Nanobody substitutions against a Filimonas carboxypeptidase regulatory-like domain

The target was a carboxypeptidase regulatory-like domain-containing protein from Filimonas, possibly represented here by a single domain. The site combined strands and neighboring loops, and the binder was a 119-residue nanobody. None of the binders was made or assayed, so all structures and binding effects are computed predictions.

Target sequence: MIMSITDSYRFVPYTIKGSVVAASDQRPLEKVYVSAVMGEEEALTDKNGNFELHTWQHLPITVQVVHADFVSEKVVLTDVSEKQVFRLRKK

Starting nanobody: EVQLLESGGGLVQPGGSLRLSCAASGRPLSLFNTAWFRQAPGKERELVSEITTSNSIKYADSVKGRFTISRDNSKNTLYLQMNSLKPEDTAVYYCNASLYGDDGVEVYWGQGTLVTVSS

A model of the two together, with the target as the first chain:
């Protein structure tokens, strides 16, 4: 497969920064699995609910957000320039 | 530290309007993601509307087209204009200010203001 010249100009992955919080009270959720490519492009939220995810995917990017005690979400991002806030609902 | 004080709740008939205010002290609201939440009796608190620090605005589907969130930074006050009110809008409404920093999280809530929509 031959990639275009513009594809070859991107020498670093996109950086997606954000926080995962509980939808009901906006409190941060630790140890939430956040993934653009399962098993390869993934992160866990820290004790402040923050994550940093690196991805070679092209926009739009689908991000999976998973925690054992919360309803899993898939979020489609058309822009990654802003810090993200993902909200999970309790099971 | 931020202190949030809601006002403007009351009893209103279906189809009526109310304007909620949330006056903040301590720090400028422009530093925070600011939001209105509501909690009906026996239900979990739910997001109604939000203005982010980048001025992006979101609404719950149930209130789109009827409610308008705004923020006046010179008065350090968040507003919620509620039009075409329905009985299912009956709830305690809470102001929220949240900041998710790398070195810490700040989450502030007001005391709430009761809105009752009933004939």
């Amino acid at each position: 497969m031959i990639m275009s010249i513009t594809d070859s100009y991107r020498f670093v992955p996109y950086t997606i920064k954000g926080s995962v919080v509980a939808a009901s009270d906006q409190r941060p959720l630790e140890k939430v699995y956040v993934s653009a490519v399962m098993g390869e492009e993934e992160a866990l939220t820290d004790k402040n609910g923050n994550f940093e995810l690196h991805t070679w995917q092209h926009l739009p990017i689908t991000v999976q957000v998973v925690h054992a005690d919360f309803v899993s979400e898939k979020v489609v991002l058309t822009d990654v320039s802003e810090k993200q806030v993902f909200r999970l609902r309790k099971k | 530290e931020v202190q949030l004080l809601e006002s403007g709740g009351g009893l209103v008939q279906p189809g009526g309007s109310l304007r909620l205010s949330c006056a903040a002290s301590g720090r400028p609201l422009s530093l925070f993601n600011t939001a209105w939440f509501r909690q009906a009796p026996g239900k979990e608190r739910e997001l109604v509307s939000e203005i982010t620090t980048s001025n992006s605005i979101k609404y719950a589907d149930s209130v789109k087209g009827r409610f308008t969130i705004s923020r006046d930074n010179s008065k350090n006050t968040l507003y919620l204009q509620m039009n075409s009110l329905k009985p299912e809008d009956t709830a305690v409404y809470y102001c929220n200010a949240s900041l998710y920093g790398d070195d810490g999280v700040e989450v502030y809530w007001g005391q709430g203001t009761l809105v009752t929509v009933s004939s």

Residues were numbered sequentially along each chain, without an antibody numbering scheme. The site included target strand residues S19, V21, N50, V85 and R87, and loop residues A23 to P28, N48, E82 and K83.

In the starting model, binder CDR3 residue Y100 lay against target S19, V21 and V85, with V105 against target P28 and N48. In CDR2, binder E50 formed a salt bridge with target R87, and S54 hydrogen-bonded to target E82. Framework residues F37 and W109 met target Q26. Each design was built from and compared with the best so far, termed the incumbent.

1. Swapped into the starting design, E50I in CDR2 and S98G, G101R and V105L in CDR3 were predicted to impair binding severely. No reliable complex was modelled, so the new contacts were unknown. Isoleucine could not preserve the salt bridge to target R87, and R101 added positive charge near target K83. Either may have contributed, but the four substitutions were not separated.

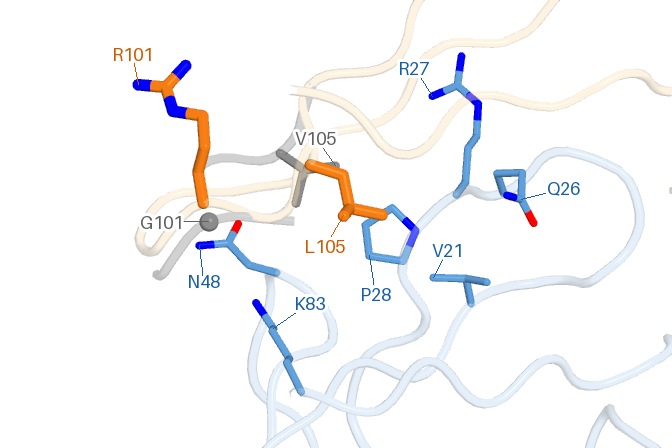
Binder V105L and G101R overlaid on the earlier pose near target P28, N48 and K83, with old side chains gray, new ones orange and target residues blue. Only one of the repeated predictions is pictured each time, with dashes for its possible hydrogen bonds; the description keeps to bonds found in a majority of the models.

2. Calculations indicated that E50G and K58Q in CDR2, with S98G and D103T in CDR3, strongly disfavored complex formation. The binding geometry was again unresolved. K58Q removed a like charge near target R87, in principle a benefit, but E50G removed that arginine's salt-bridge partner. Binder S98 and D103 had only grazed target Q26 and N48, respectively.

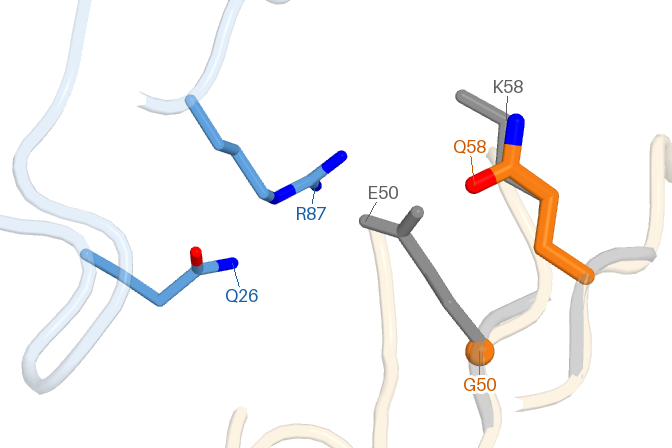
Binder K58Q and E50G overlaid on the earlier pose, with target Q26 and R87.

3. With V107Q in CDR3, the target was predicted to be engaged far better than by the incumbent. Valine had made only marginal contact with target D25 and Q26, whereas glutamine hydrogen-bonded to the D25 backbone and to Q26. Binder N96 also gained a hydrogen bond to Q26, and Y100 exchanged its bond to the Q26 backbone for one to the side chain. A neutral amide, able to donate and accept hydrogen bonds, appeared well suited to this polar loop. The design became the incumbent.

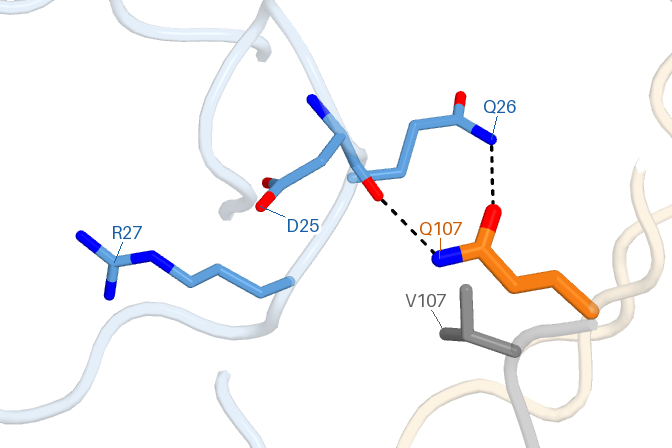
Binder V107Q beside target D25, Q26 and R27.

4. The variant carrying Y100F and V105P, both in CDR3, was predicted to bind more tightly than the incumbent. Phenylalanine kept the packing against target V21 and V85 and the backbone hydrogen bond to K83, but no longer rested on S19 or K83. It lay against target Q26 instead of hydrogen-bonding to it, while binder S98 gained a bond to Q26 and Q107 settled against it. Proline retained valine's contact with target P28 and may have stiffened the loop. The gain could not be assigned to either substitution, and both were carried forward.

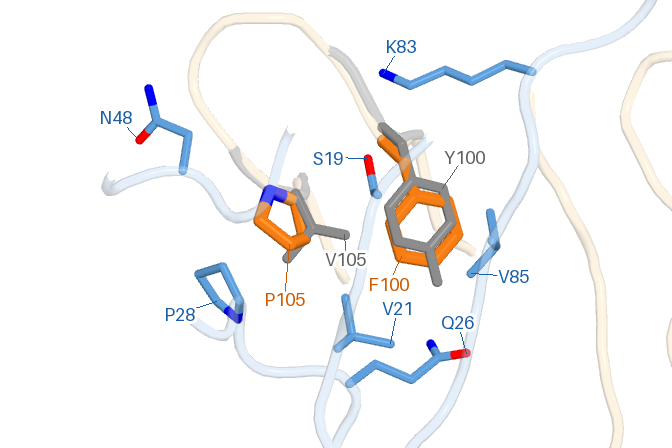
Binder Y100F and V105P with target V21, Q26, P28, K83 and V85.

5. L31D in CDR1 and Q107N in CDR3 seemed, in the predictions, to matter little for binding. Binder position 31 had no persistent target contact with either side chain. The shorter N107 kept the hydrogen bond to the target D25 backbone but lost its contacts with Q26. Binder F100 gained packing against target S19, and D102 lost a backbone bond to target N50. The D25 bond may therefore have been the more important contribution of position 107. The incumbent was retained.

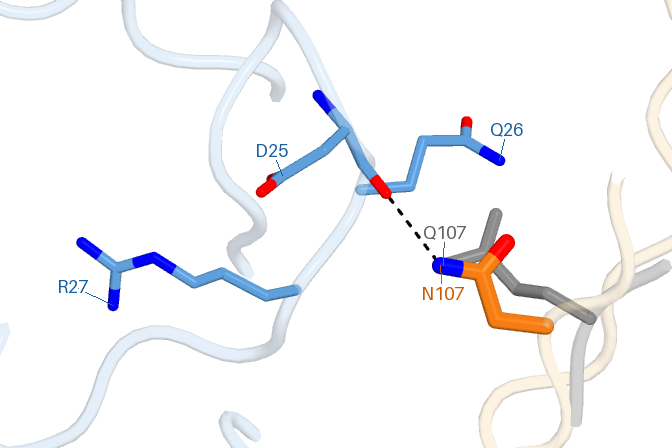
Binder Q107N beside target D25, Q26 and R27.

6. In the variant with G101L and G104A, both in CDR3, the predicted hold on the target was weaker. L101 preserved the backbone hydrogen bond to target N50, while A104 lost glycine's slight contact with N48. Nearby, binder P105 shifted from target P28 to N48, F100 shifted from Q26 to S19, and D102 gained a salt bridge with K83. Replacing the glycines may have reshaped the loop at a cost that the new contacts did not repay.

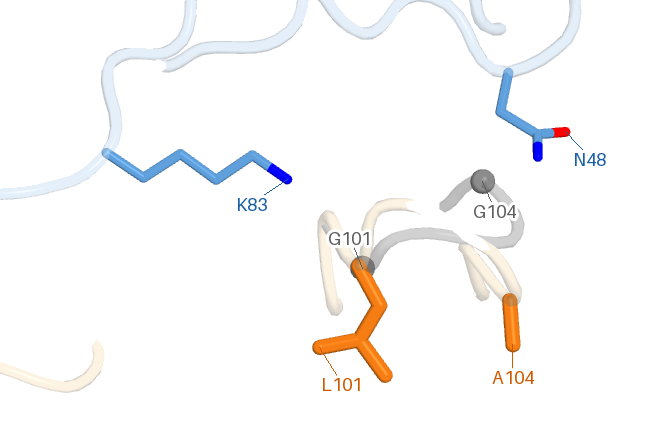
Binder G101L and G104A with target N48 and K83.

7. Introduced alone into the incumbent, D103G in CDR3 greatly impaired predicted binding, and no dependable pose emerged. The aspartate had only brushed target N48, so its contacts did not explain the result.

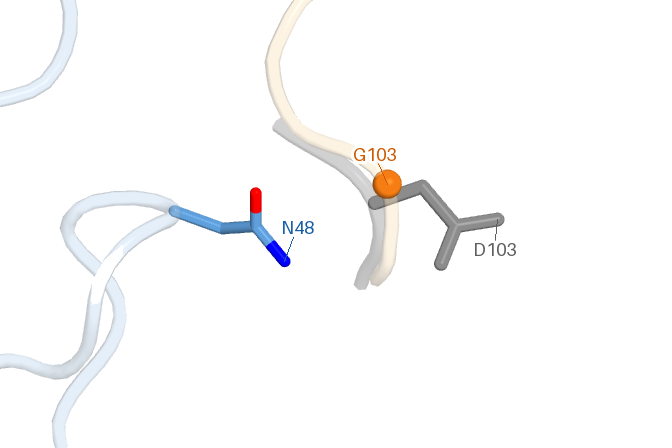
Binder D103G overlaid on the earlier pose beside target N48.

8. Calculations indicated that D103Y, at the same position, strongly disfavored complex formation. The variant could not be placed reliably on the target. Since both a minimal and a bulky replacement fared badly, D103 may have supported the loop's conformation in this background, beyond its slight contact with target N48.

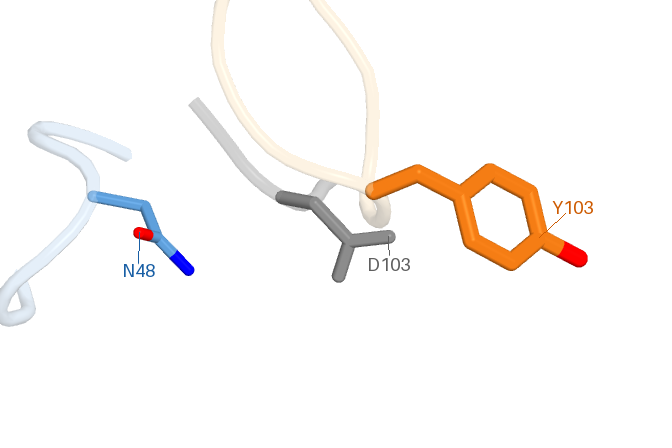
Binder D103Y overlaid on the earlier pose beside target N48.

9. With S98G, F100W, D103Y and Q107N in CDR3, predicted engagement was far worse than for the incumbent. W100 covered more of the target, adding S19, P28 and a hydrogen bond to the Q26 backbone, while Y103 merely grazed N48. Binder positions 98 and 107 lost their hydrogen bonds to target Q26, D102 lost its backbone bond to N50, and framework L47 left R87. Since D103Y had been very unfavorable alone, the outcome could not be blamed specifically on tryptophan.

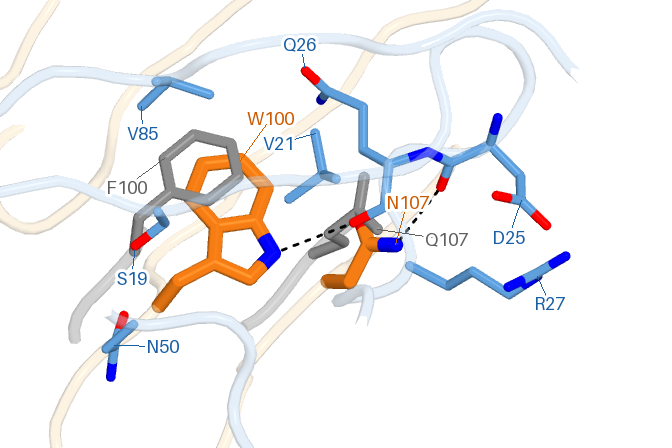
Binder F100W and Q107N with target S19, V21, D25, Q26 and V85.

10. The variant combining K58D in CDR2 with F100D in CDR3 was predicted to bind far more weakly than the incumbent. No credible complex was obtained. D58 might have complemented target R87, but F100D replaced the ring covering target V21 and V85 with a small charged group. The poor match to this hydrophobic patch was the likelier cause, although it was not tested alone.

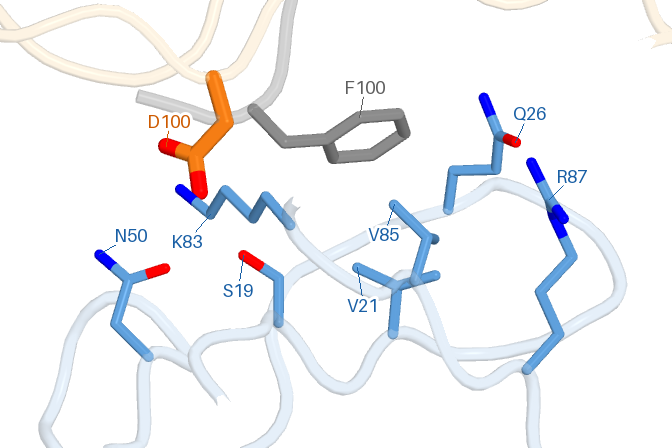
Binder F100D overlaid on the earlier pose near target V21, Q26, K83 and V85.

11. G101T in CDR3 appeared to make little difference to computed binding. Threonine kept the hydrogen bond to target N50, which came from the binder's backbone and needed no particular side chain. Glycine was thus not essential here, although it stayed in the incumbent.

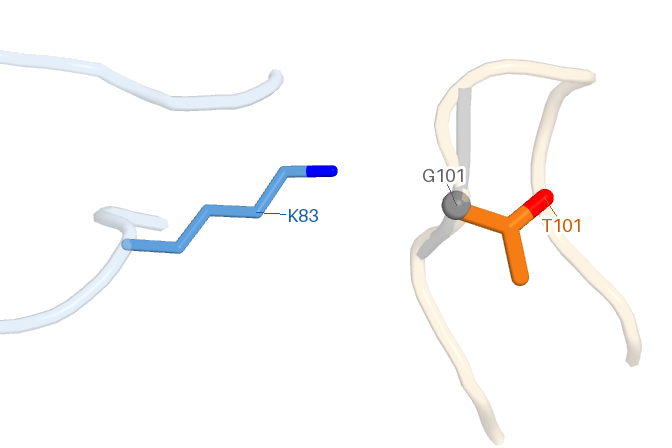
Binder G101T beside target K83.

12. In the Q107E variant, altered only in CDR3, the predicted hold on the target was much weaker. The models gave no trustworthy pose. Glutamate is about the size of glutamine, but its side chain cannot donate a hydrogen bond to a backbone carbonyl, and it would bring negative charge close to target D25. This reading agreed with the tolerance of asparagine, another neutral amide, in design 5.

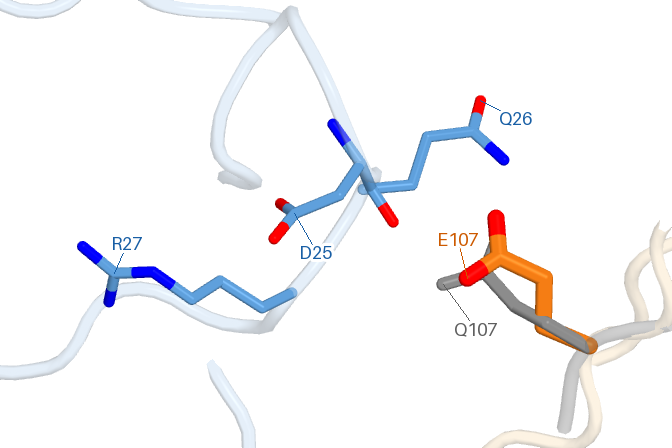
Binder Q107E overlaid on the earlier pose beside target D25, Q26 and R27.

13. Placed in the incumbent, E50M in CDR2 and S98D, G101N and D102N in CDR3 sharply impaired predicted binding. The complex was left undefined. Methionine could not form the salt bridge with target R87, and D98 put a charge where serine had bonded to target Q26. Binder positions 101 and 102 had bonded through their backbones, to target N50 and to N48 and N50 respectively, so their side-chain effects were harder to infer.

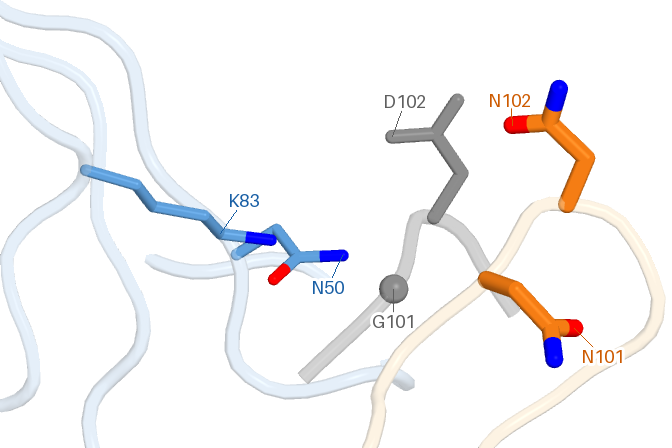
Binder D102N and G101N overlaid on the earlier pose near target N50 and K83.

14. Calculations indicated that K58E in CDR2 with G104I in CDR3 disfavored complex formation. E58 removed the like charge near target R87 but formed no lasting contact, and I104, like glycine, only skimmed N48. Hydrogen bonds were lost from binder R45 to target S24, from S98 to Q26, and from the F100 backbone to K83. Binder F100 and G101 gained contacts with target S19, and D102 formed a salt bridge with K83. As in design 6, a side chain at position 104 may have distorted the loop.

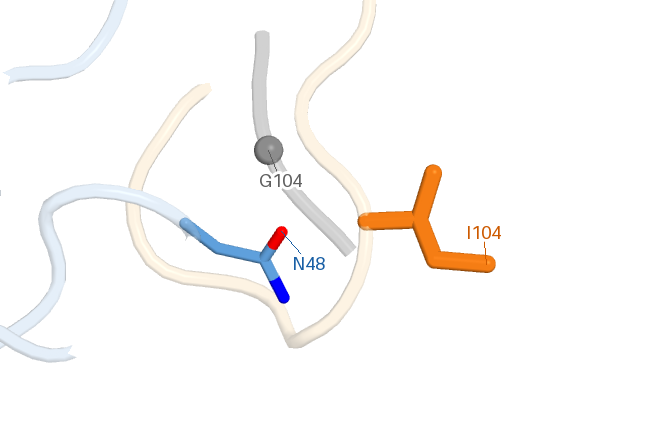
Binder G104I beside target N48.

15. With L31D and T34S in CDR1 and S98A and D103G in CDR3, the target was predicted to be engaged better than by the incumbent. Neither CDR1 position had a steady target contact before or after. A98 gave up serine's hydrogen bond to target Q26, binder Q107 lost its packing against Q26, and G103 remained marginal to N48. These contacts did not explain the gain. D103G had been very unfavorable alone, so its effect apparently depended on the accompanying substitutions. All four were carried forward.

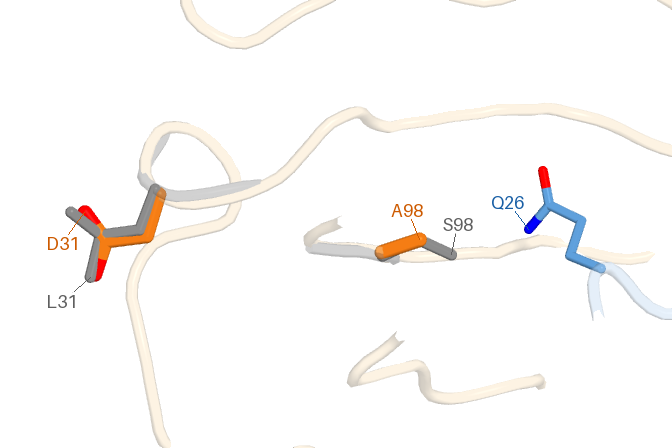
Binder S98A and L31D, shown with target Q26.

16. The variant with S54N in CDR2 and F100I in CDR3 was predicted to bind far more weakly than the incumbent. Its position on the target remained uncertain. Binder S54 had hydrogen-bonded to target E82, and F100 had spanned V21, Q26 and V85. Branched isoleucine may not have reproduced the reach of a flat ring, but a penalty from N54 could not be excluded.

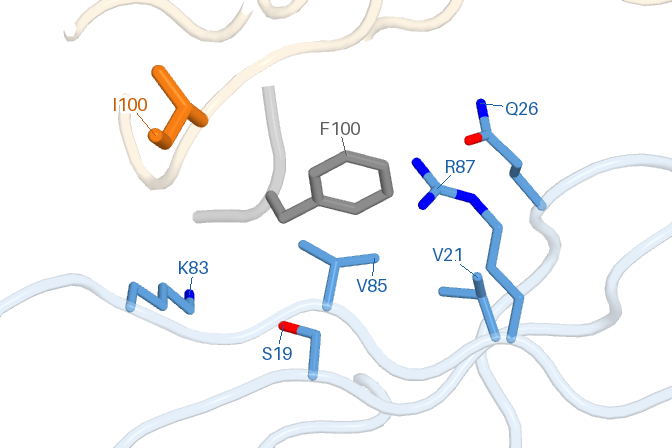
Binder F100I overlaid on the earlier pose near target V21, Q26, K83 and V85.

17. T52I and S56P in CDR2, with N96R and D102E in CDR3, seemed to hurt predicted binding badly. No well-defined complex resulted. Binder T52 had lacked a steady contact and S56 had only grazed target E82, whereas N96 had bonded to Q26 and the D102 backbone to N48 and N50. Arginine may have crowded target Q26, or proline may have bent CDR2, but neither effect was isolated.

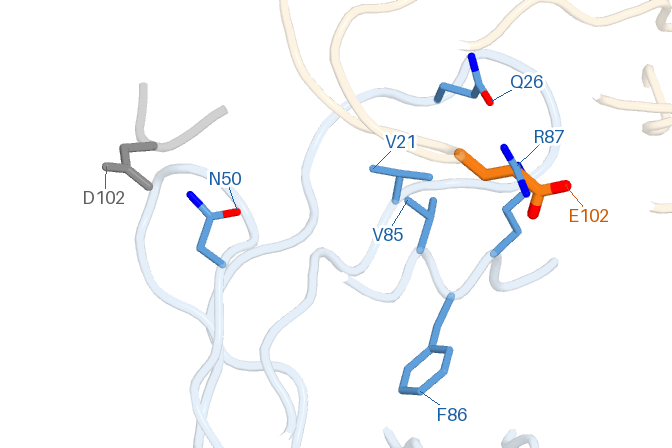
Binder D102E overlaid on the earlier pose near target V21, Q26, N50, V85 and R87.

18. In the variant with E50D, T52Y and S54G in CDR2 and G104M in CDR3, the computed hold on the target was weaker. D50 kept the salt bridge to target R87, and Y52 newly lay along E82, K83 and Q84 and bonded to the V85 backbone. The binder G54 backbone and S56 bonded to target E82, while M104 met R27. However, binder R45 lost its packing against target S24, D102 its backbone bond to N48, and Q107 its bond to the Q26 backbone. The gains around CDR2 may have come at the expense of the CDR3 fit.

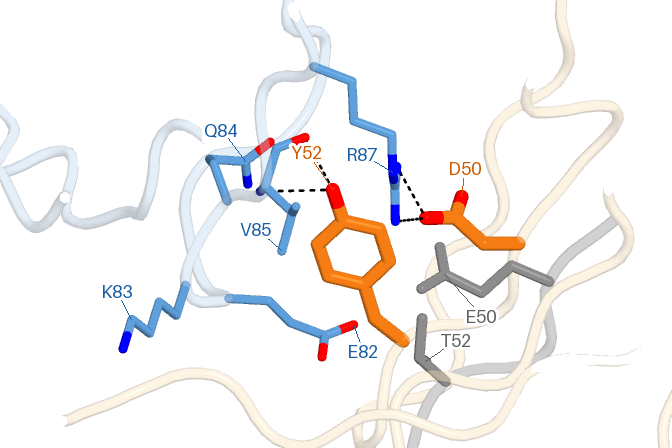
Binder T52Y and E50D with target E82, K83, Q84, V85 and R87.

19. Swapped into the incumbent, D102P in CDR3 left predicted binding essentially unaltered. The backbone hydrogen bonds to target N48 and N50 persisted. Proline has no backbone NH, so these bonds presumably used its carbonyl, and the aspartate's charge appeared dispensable. The incumbent was retained.

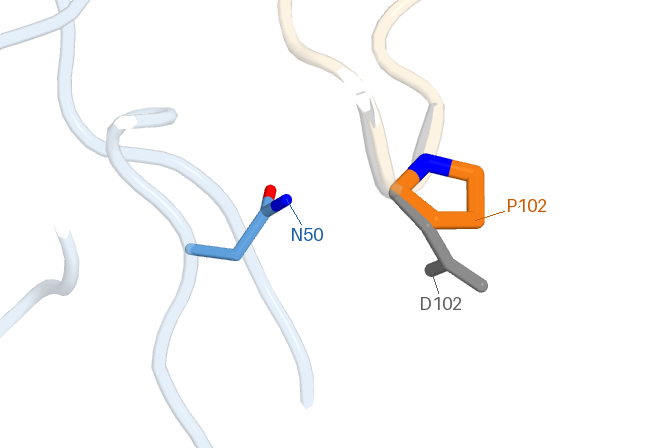
Binder D102P beside target N50.

Design 15 was the best overall, with a confidently modelled interface and far better predicted binding than the starting nanobody. It carried L31D, T34S, S98A, Y100F, D103G, V105P and V107Q.

Final nanobody: EVQLLESGGGLVQPGGSLRLSCAASGRPLSDFNSAWFRQAPGKERELVSEITTSNSIKYADSVKGRFTISRDNSKNTLYLQMNSLKPEDTAVYYCNAALFGDGGPEQYWGQGTLVTVSS

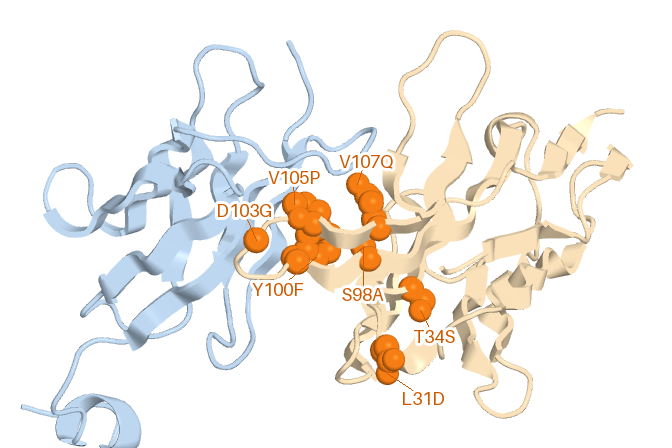
The final complex, with the target pale blue, the binder pale orange and side chains that differ from the start as orange spheres.

The predictions favored a neutral amide at binder position 107, bonded to the target D25 backbone, with N96 and framework F37, R45 and W109 surrounding the same S24–Q26 loop. They favored an aromatic ring at position 100 over target V21 and V85, best represented by phenylalanine together with P105 against target P28. Binder positions 101 and 102 worked through backbone bonds to target N50 and N48, and tolerated threonine and proline, respectively. In CDR2, the preferred designs kept acidic E50 opposite target R87 and small, polar S54 at target E82.

The clearest things to avoid were glutamate at binder position 107 and isolated changes at 103. Designs that removed the acid at 50 or the ring at 100, or replaced K58 or G104, also fared worse, although always with other substitutions present. Additional contacts did not reliably improve predicted binding, and the models generally favored preserving the fit of CDR3.